# Mutating a minibinder against a UspA domain-containing protein

The target is a UspA domain-containing protein from Arthrobacter.

Target sequence: MNNDDVARRPVVLVGVDGSPHSHHALREARRFAGLLGCDVEVLTAWQYPLMVEPMSAVQWDPAEDARQLQDASVRDVFGAEPPPGLQRTVRQGQAAHLLIEASKRAELLVVGCRGHGGFAGLLLGSVSSSVAAHAHCAVLITHIEHTQ

Starting binder sequence: SKDKRNVRRTLRVLKAIRKFGLKNVILVLNLEVSEDQAEKLVRDANKDAPIQVIVNVGGPGKVKSVPPSSEQFVKWLKTIPGFKEVIDAVDAE

Computed backbone of the complex, before any changes:
């Protein structure tokens, strides 16, 4: 092993917003990261409320809420056994924009879809549609399997 | 190169989708192919939906839906200059 092996490992990037669709995507991201020799990076977006709202609206800490949501999602999906090297990213901004920018450094981006009709039978949400159109790496859009 | 690395990774993802038996997934690829090539593939493959593949041709923002079998998709990739050699190398693994 040479000194170049201490560089950062490549990642499978997954967007998590606490929904069942994003939890399914997180499970698949782990499976693919293992096969591809990558770490998993979980990205959760947040934004401030409108700046012109009353002060009561700005006393809420949306960044901490997003971190708690992400921690809960990781615990719900992985329990006591998160993948080694899991990277946890909480960033301010629109989810689609953050994922598209982060895709420049990812080997694969995994996102959930809504699981209703639409794109050849499936309806894509606004984030997955934007990511599909603009990401800089391959994108896997996953669907929760529902039996009858 | 970066392009060859991306193709190799994509083919491994396709193999994993088949190995895991995943259904109702959409795989989006950024390939430098003509719109005519992508449109033909989309038209030819729209009858098979176990895997839906979207190909961004000419760069991000030009999306074509490709709902092929993964076999039709790999066969189509082999018609594009440079990809056949990468695919053959991965298959030999």
């Amino acid at each position: 092993m040479n000194n170049d092996d201490v560089a950062r490992r490549p990642v499978v990037l997954v967007g998590v917003d606490g929904s069942p669709h994003s939890h399914h995507a997180l499970r698949e991201a782990r499976r693919f990261a293992g096969l591809l020799g990558c770490d998993v990076e979980v990205l959760t977006a947040w934004q401030y409320p409108l700046m012109v709202e009353p002060m009561s609206a700005v006393q809420w800490d949306p960044a901490e809420d997003a971190r708690q949501l992400q921690d809960a999602s990781v615990r719900d999906v992985f329990g006591a056994e998160p993948p080694p090297g899991l990277q946890r990213t909480v960033r301010q901004g629109q989810a689609a924009h953050l994922l598209i920018e982060a895709s420049k450094r990812a080997e694969l981006l995994v996102v959930g879809c809504r699981g209703h009709g639409g794109f050849a039978g499936l309806l894509l949400g606004s984030v997955s549609s934007s990511v599909a159109a603009h990401a800089h790496c391959a994108v896997l859009i996953t669907h929760i399997e529902h039996t009858q | 190169s970066k392009d060859k690395r991306n193709v190799r990774r994509t083919l491994r993802v396709l193999k994993a989708i088949r190995k895991f038996g995943l259904k109702n997934v959409i795989l989006v690829l950024n390939l430098e192919v003509s719109e005519d090539q992508a449109e033909k593939l989309v038209r030819d493959a729209n009858k098979d939906a176990p895997i839906q593949v979207i190909v961004n041709v000419g760069g991000p923002g030009k999306v074509k839906s490709v709902p092929p079998s993964s076999e039709q998709f790999v066969k189509w990739l082999k018609t594009i200059p440079g990809f056949k050699e990468v695919i053959d190398a991965v298959d030999a693994e």

Every structure and outcome here comes from computation, and none has been measured.

## The first helix, strands and loops

Trial 1 is I17W/F20W, in the binder's first helix, where I17 touches target F32 and F20 lies against target R31 and F32. Carrying both tryptophans, the modelled complex appears about as stable as the starting one. The pose shifts, and W20 adds target L35 and a hydrogen bond to E28, but binder L22 and P60 lose contacts. Gains and losses may cancel, and neither mutation is kept.

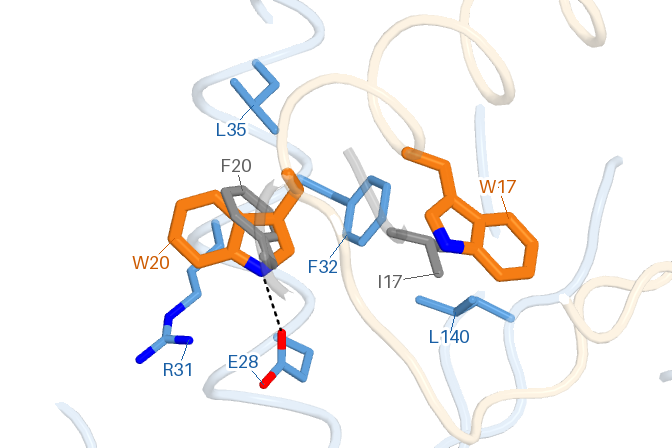
F20W and I17W near target E28, R31, F32 and L35, with old side chains gray, new ones orange and target residues blue. Throughout, dashed lines are the polar contacts of just the one model drawn; the text counts only contacts that most of the models share.

Trial 2, P60Y/G61L, changes a binder loop where P60 touches target H134 and G61 makes a backbone hydrogen bond with target A133. Should the binder carry this pair, its predicted affinity falls. The variant cannot be placed reliably. Glycine may allow a backbone shape that leucine resists, though G61L is not tested alone.

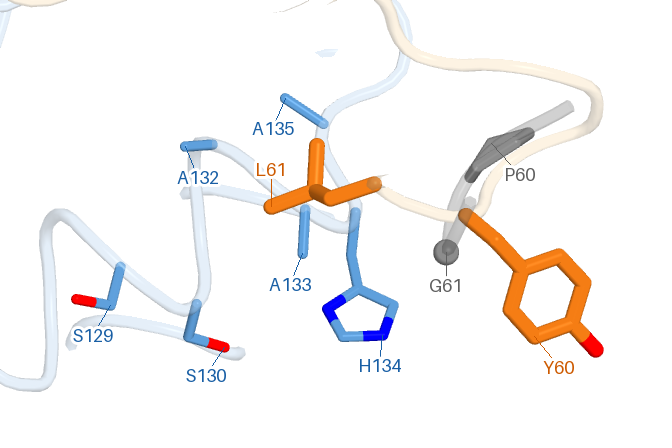
P60Y and G61L, laid onto the earlier design's pose, beside target A133 and H134.

Trial 3 is Q52V/V66T. In the binder's second strand, Q52 grazes target F119, while V66 in the third has no lasting contact. Against the target, the variant is predicted to perform on par with the starting design, which stays. In a shifted pose, T66 reaches target H134 while binder P60 and V63 lose their contacts, apparently an even trade.

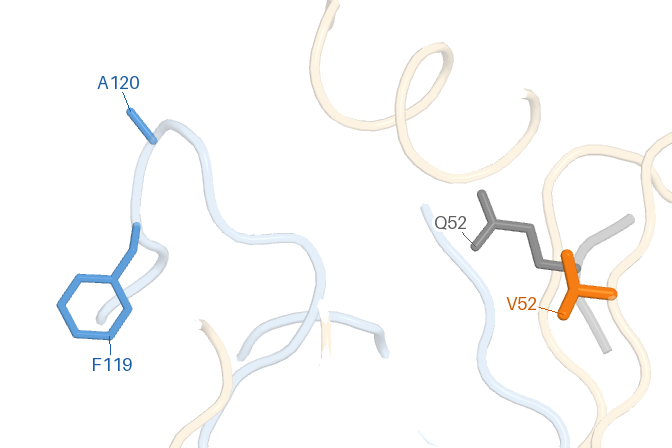
Q52V near target F119 and A120.

Trial 4 is V28T/P60W. V28, in the binder's first strand, touches target A132 and V139 and pairs with the V139 backbone; P60 touches target H134. The model suggests that affinity stays about where it was, and the pair is dropped. T28 keeps valine's contacts and adds a hydrogen bond to the target V139 backbone, plausibly because the two side chains share a shape. W60 has no stable partner, and binder G61 loses its hydrogen bond.

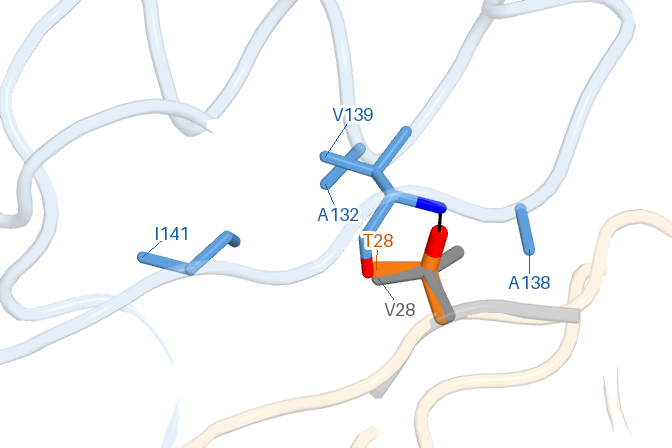
V28T among target A132, A138, V139 and I141.

Trial 5, F20Q/N56Q, replaces the binder ring lying on target R31 and F32, and a second-strand asparagine that hydrogen-bonds to the target A132 backbone. With these glutamines, the computed complex appears less stable than the best design so far. No dependable pose emerges. Either polarity at position 20 or a longer amide at 56 could be responsible.

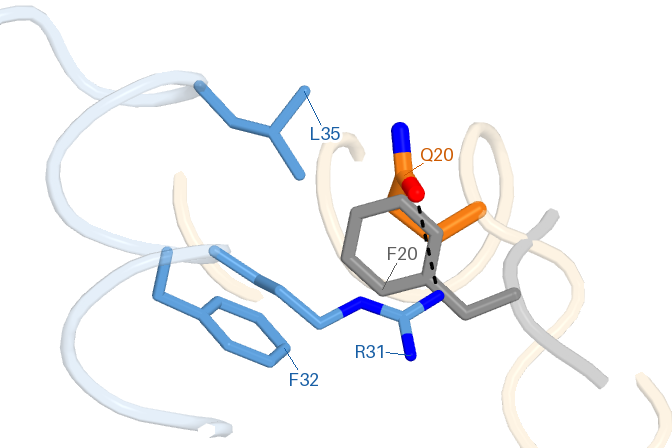
F20Q beside target R31, F32 and L35.

Trial 6 is I26V/N30D, in the binder's first strand. I26 touches target F119 and I141 and pairs with the I141 backbone, while N30 hydrogen-bonds to the target A135 backbone. Should the binder carry both, its affinity is expected to hold steady, so neither is kept. V26 loses target F119 but retains I141, and D30 trades its hydrogen bond for contact with target C137. The preserved backbone pairing may explain the tolerance.

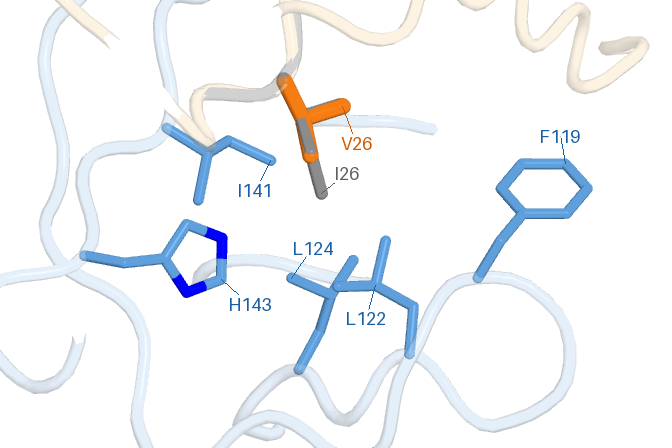
I26V near target F119 and I141.

## The loop after the first helix

Trial 7 is I17M/K23Y. Binder I17 rests on target F32, and K23, in the following loop, only brushes target E145. This variant performs worse in the prediction than the best design so far. Its placement is uncertain, so contacts cannot explain the loss.

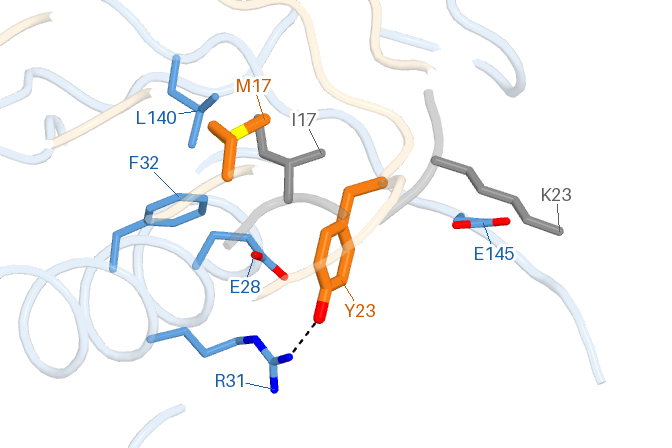
I17M and K23Y with target F32, L140 and E145.

Trial 8, K23R/V63Q, changes the same lysine along with binder V63, a loop residue touching target A133. The model suggests that the pair leaves affinity higher than before, and both mutations are carried forward. R23 forms a salt bridge with target E145, while Q63 only skims target A132 and A133. Arginine's long reach and broad charged tip offer a likely explanation, although neither mutation is isolated.

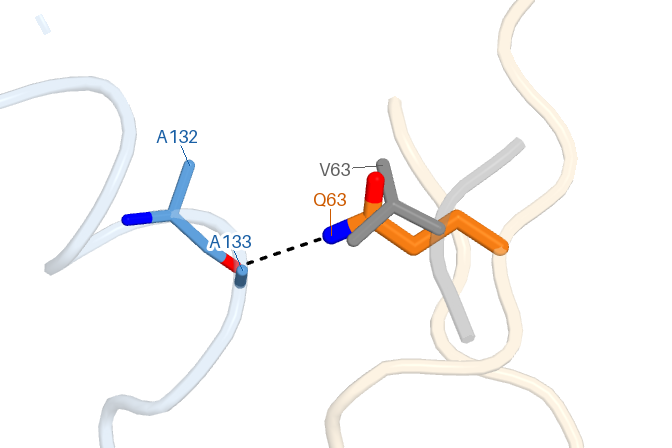
V63Q beside target A132 and A133.

## The first strand and its neighbours

Trial 9 is V25I/A49S. Binder V25 sits against target L140, and the loop residue A49 makes no consistent contact. Carrying this pair, the predicted complex appears less stable than the best design so far. There is no trustworthy pose, so crowding by isoleucine's extra carbon is only a guess.

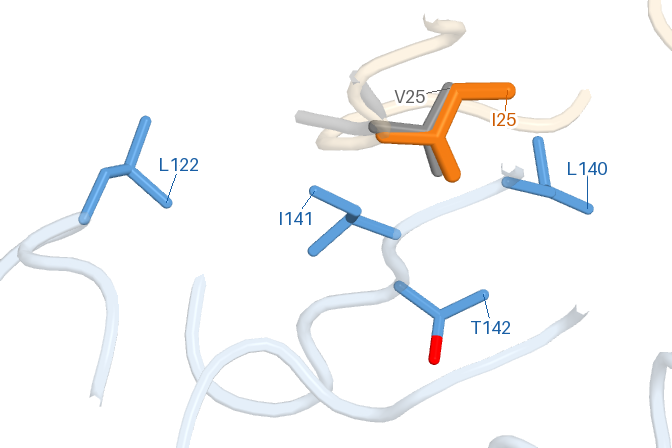
V25I near target L140, I141 and T142.

Trial 10 is L27M/N56T. Binder L27 also rests on target L140, while N56 now lightly touches target A132 and A133. Should the binder take both mutations, its computed affinity drops. M27 only grazes target A138, V139 and L140, and T56 grazes A132. Flexible methionine may fill this spot less snugly than branched leucine, though T56 could contribute.

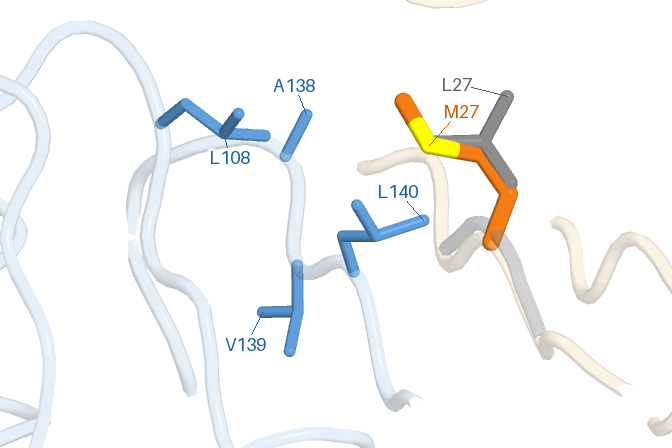
L27M near target L108, A138, V139 and L140.

Trial 11, I17L/N24Q, alters binder I17, against target F32, and the loop residue N24, loosely touching target F119, L122 and H143. Against the target, the variant is predicted to perform far worse than the best design so far. It finds no reliable pose. Since position 17 tolerates tryptophan in trial 1, suspicion leans toward N24Q, without clearing leucine.

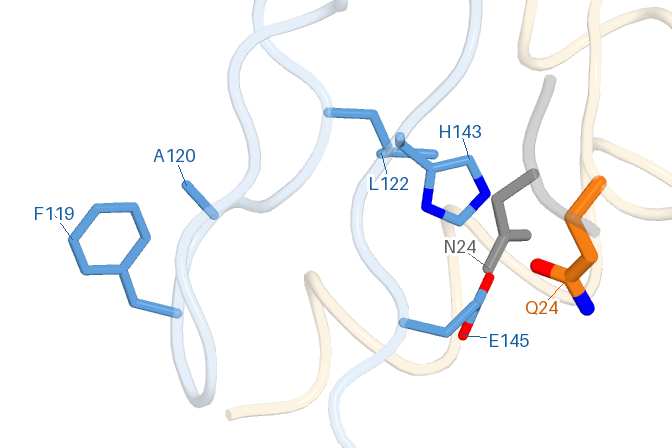
N24Q near target F119, L122 and H143.

Trial 12 is V13W/P60L. V13, in the binder's first helix, now nestles against target F32 and L36, and P60 touches target H134. The model suggests that these mutations leave affinity far lower than before. The binding geometry is unresolved. Position 60 accepts a large residue in trial 4, so the likelier cause is tryptophan overfilling the space at 13.

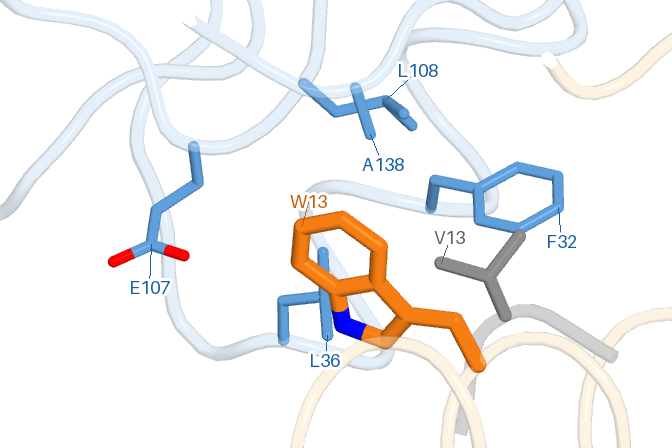
V13W among target F32, L36, E107 and L108.

Trial 13 is N24V/V28D. Binder N24 brushes target F119, L122 and H143, while V28 lies on target A132 and V139 within the strand pairing. With this pair, the modelled complex appears far less stable than the best design so far. No pose is convincing. Burying aspartate's charge where neutral threonine is tolerated would probably be costly, but both variants that replace N24 fare very poorly, so either mutation may matter.

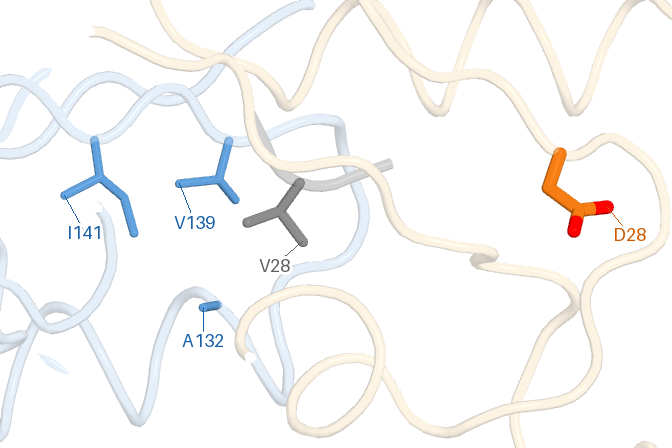
V28D, laid onto the earlier design's pose, beside target A132, V139 and I141.

## Where helix meets helix

Trial 14 is A16H/L22S. Binder A16 touches target F32, and L22, just past the helix, touches target E28 and F32. Should the binder carry the pair, its affinity is expected to fall. H16 meets target L35 instead, and S22 holds no regular contact. Removing nonpolar cover from target F32 probably accounts for the decline.

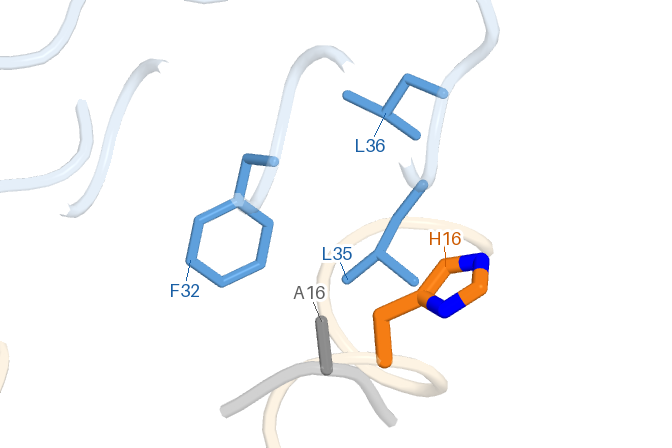
A16H beside target F32, L35 and L36.

Trial 15 is F20L/Q52W. At this stage binder F20 contacts target R31, F32 and L35, and Q52 lies against target F119. The variant is predicted to outperform the best design so far, and both mutations are kept. L20 retains the same partners in a shifted pose, binder A16 gains target L35, and W52 has no persistent contact. A smaller residue at 20 may let the helix settle differently, but binder V13 and L22 lose contacts, and the cause remains unclear.

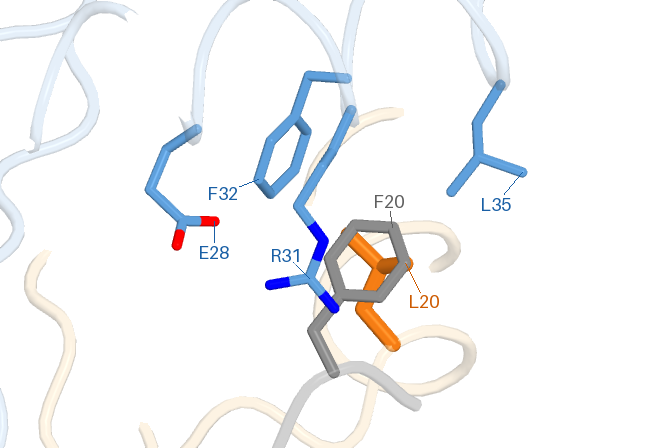
F20L near target E28, R31, F32 and L35.

Trial 16 is L20A/P67V. Binder L20 touches target R31, F32 and L35, while P67, in the third strand, has no stable target contact. The model suggests that affinity ends up higher than before, and the pair is kept. The A20 backbone hydrogen-bonds to target R31. Binder A16, L29 and P60 gain target L36, A138 and A135 respectively, although V13 loses target F32 and N56 loses a hydrogen bond. Alanine may allow a closer fit, or V67, still without a partner, may act through the binder's fold.

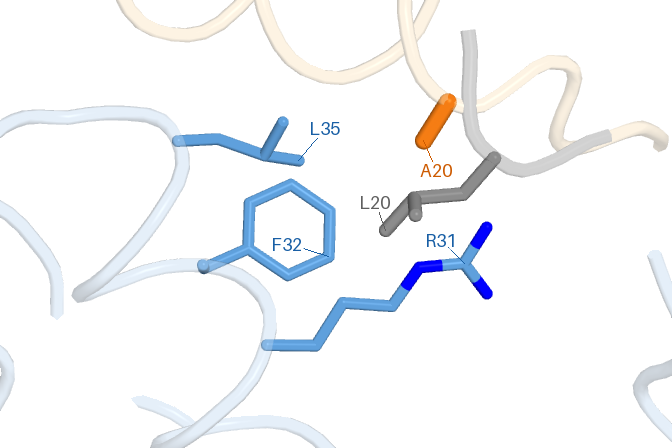
L20A beside target R31, F32 and L35.

## The whole interface

The best design overall carries F20A/K23R/Q52W/V63Q/P67V. It is predicted to bind far better than the starting design, with a confidently modelled interface.

Final sequence: SKDKRNVRRTLRVLKAIRKAGLRNVILVLNLEVSEDQAEKLVRDANKDAPIWVIVNVGGPGKQKSVVPSSEQFVKWLKTIPGFKEVIDAVDAE

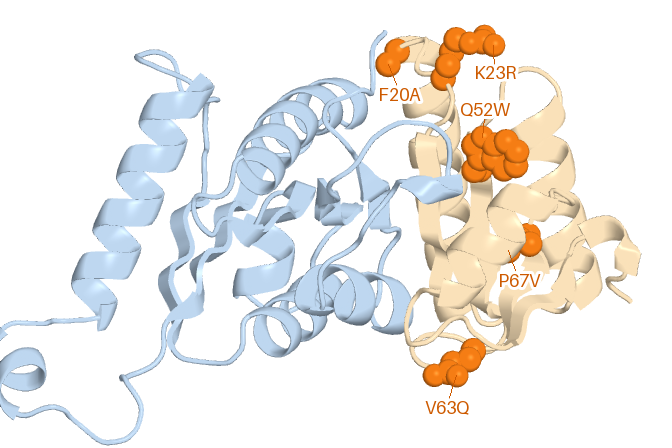
The whole final complex, with the target pale blue, the binder pale orange and side chains that differ from the start as orange spheres.

The predictions favor a binder strand that pairs through positions 26 and 28 with the backbone of target I141 and V139. Uncharged, branched side chains suit it: isoleucine or valine at 26, valine or threonine at 28, and V25 and L27 against target L140.

Facing target F32, L35 and L36, they favor compact nonpolar binder residues at 13 and 16, supported by I17 and L22. Position 20 needs no ring, and alanine there belongs to the best combination. Binder R9 and R12 form salt bridges with target E107. R23 arrives with an improvement, although its bridge is not among the final contacts. In the final model, binder W52, F73 and W76 gather around target F119, while P60 and G61 hold the loop against target A133 to H136.

The predictions disfavor bulk at binder position 13, charge at 28, polar replacements at 16 and 22, and substitution of N24, N56 or G61. Each of these cautions rests on paired mutations, so the role of any single position remains an inference.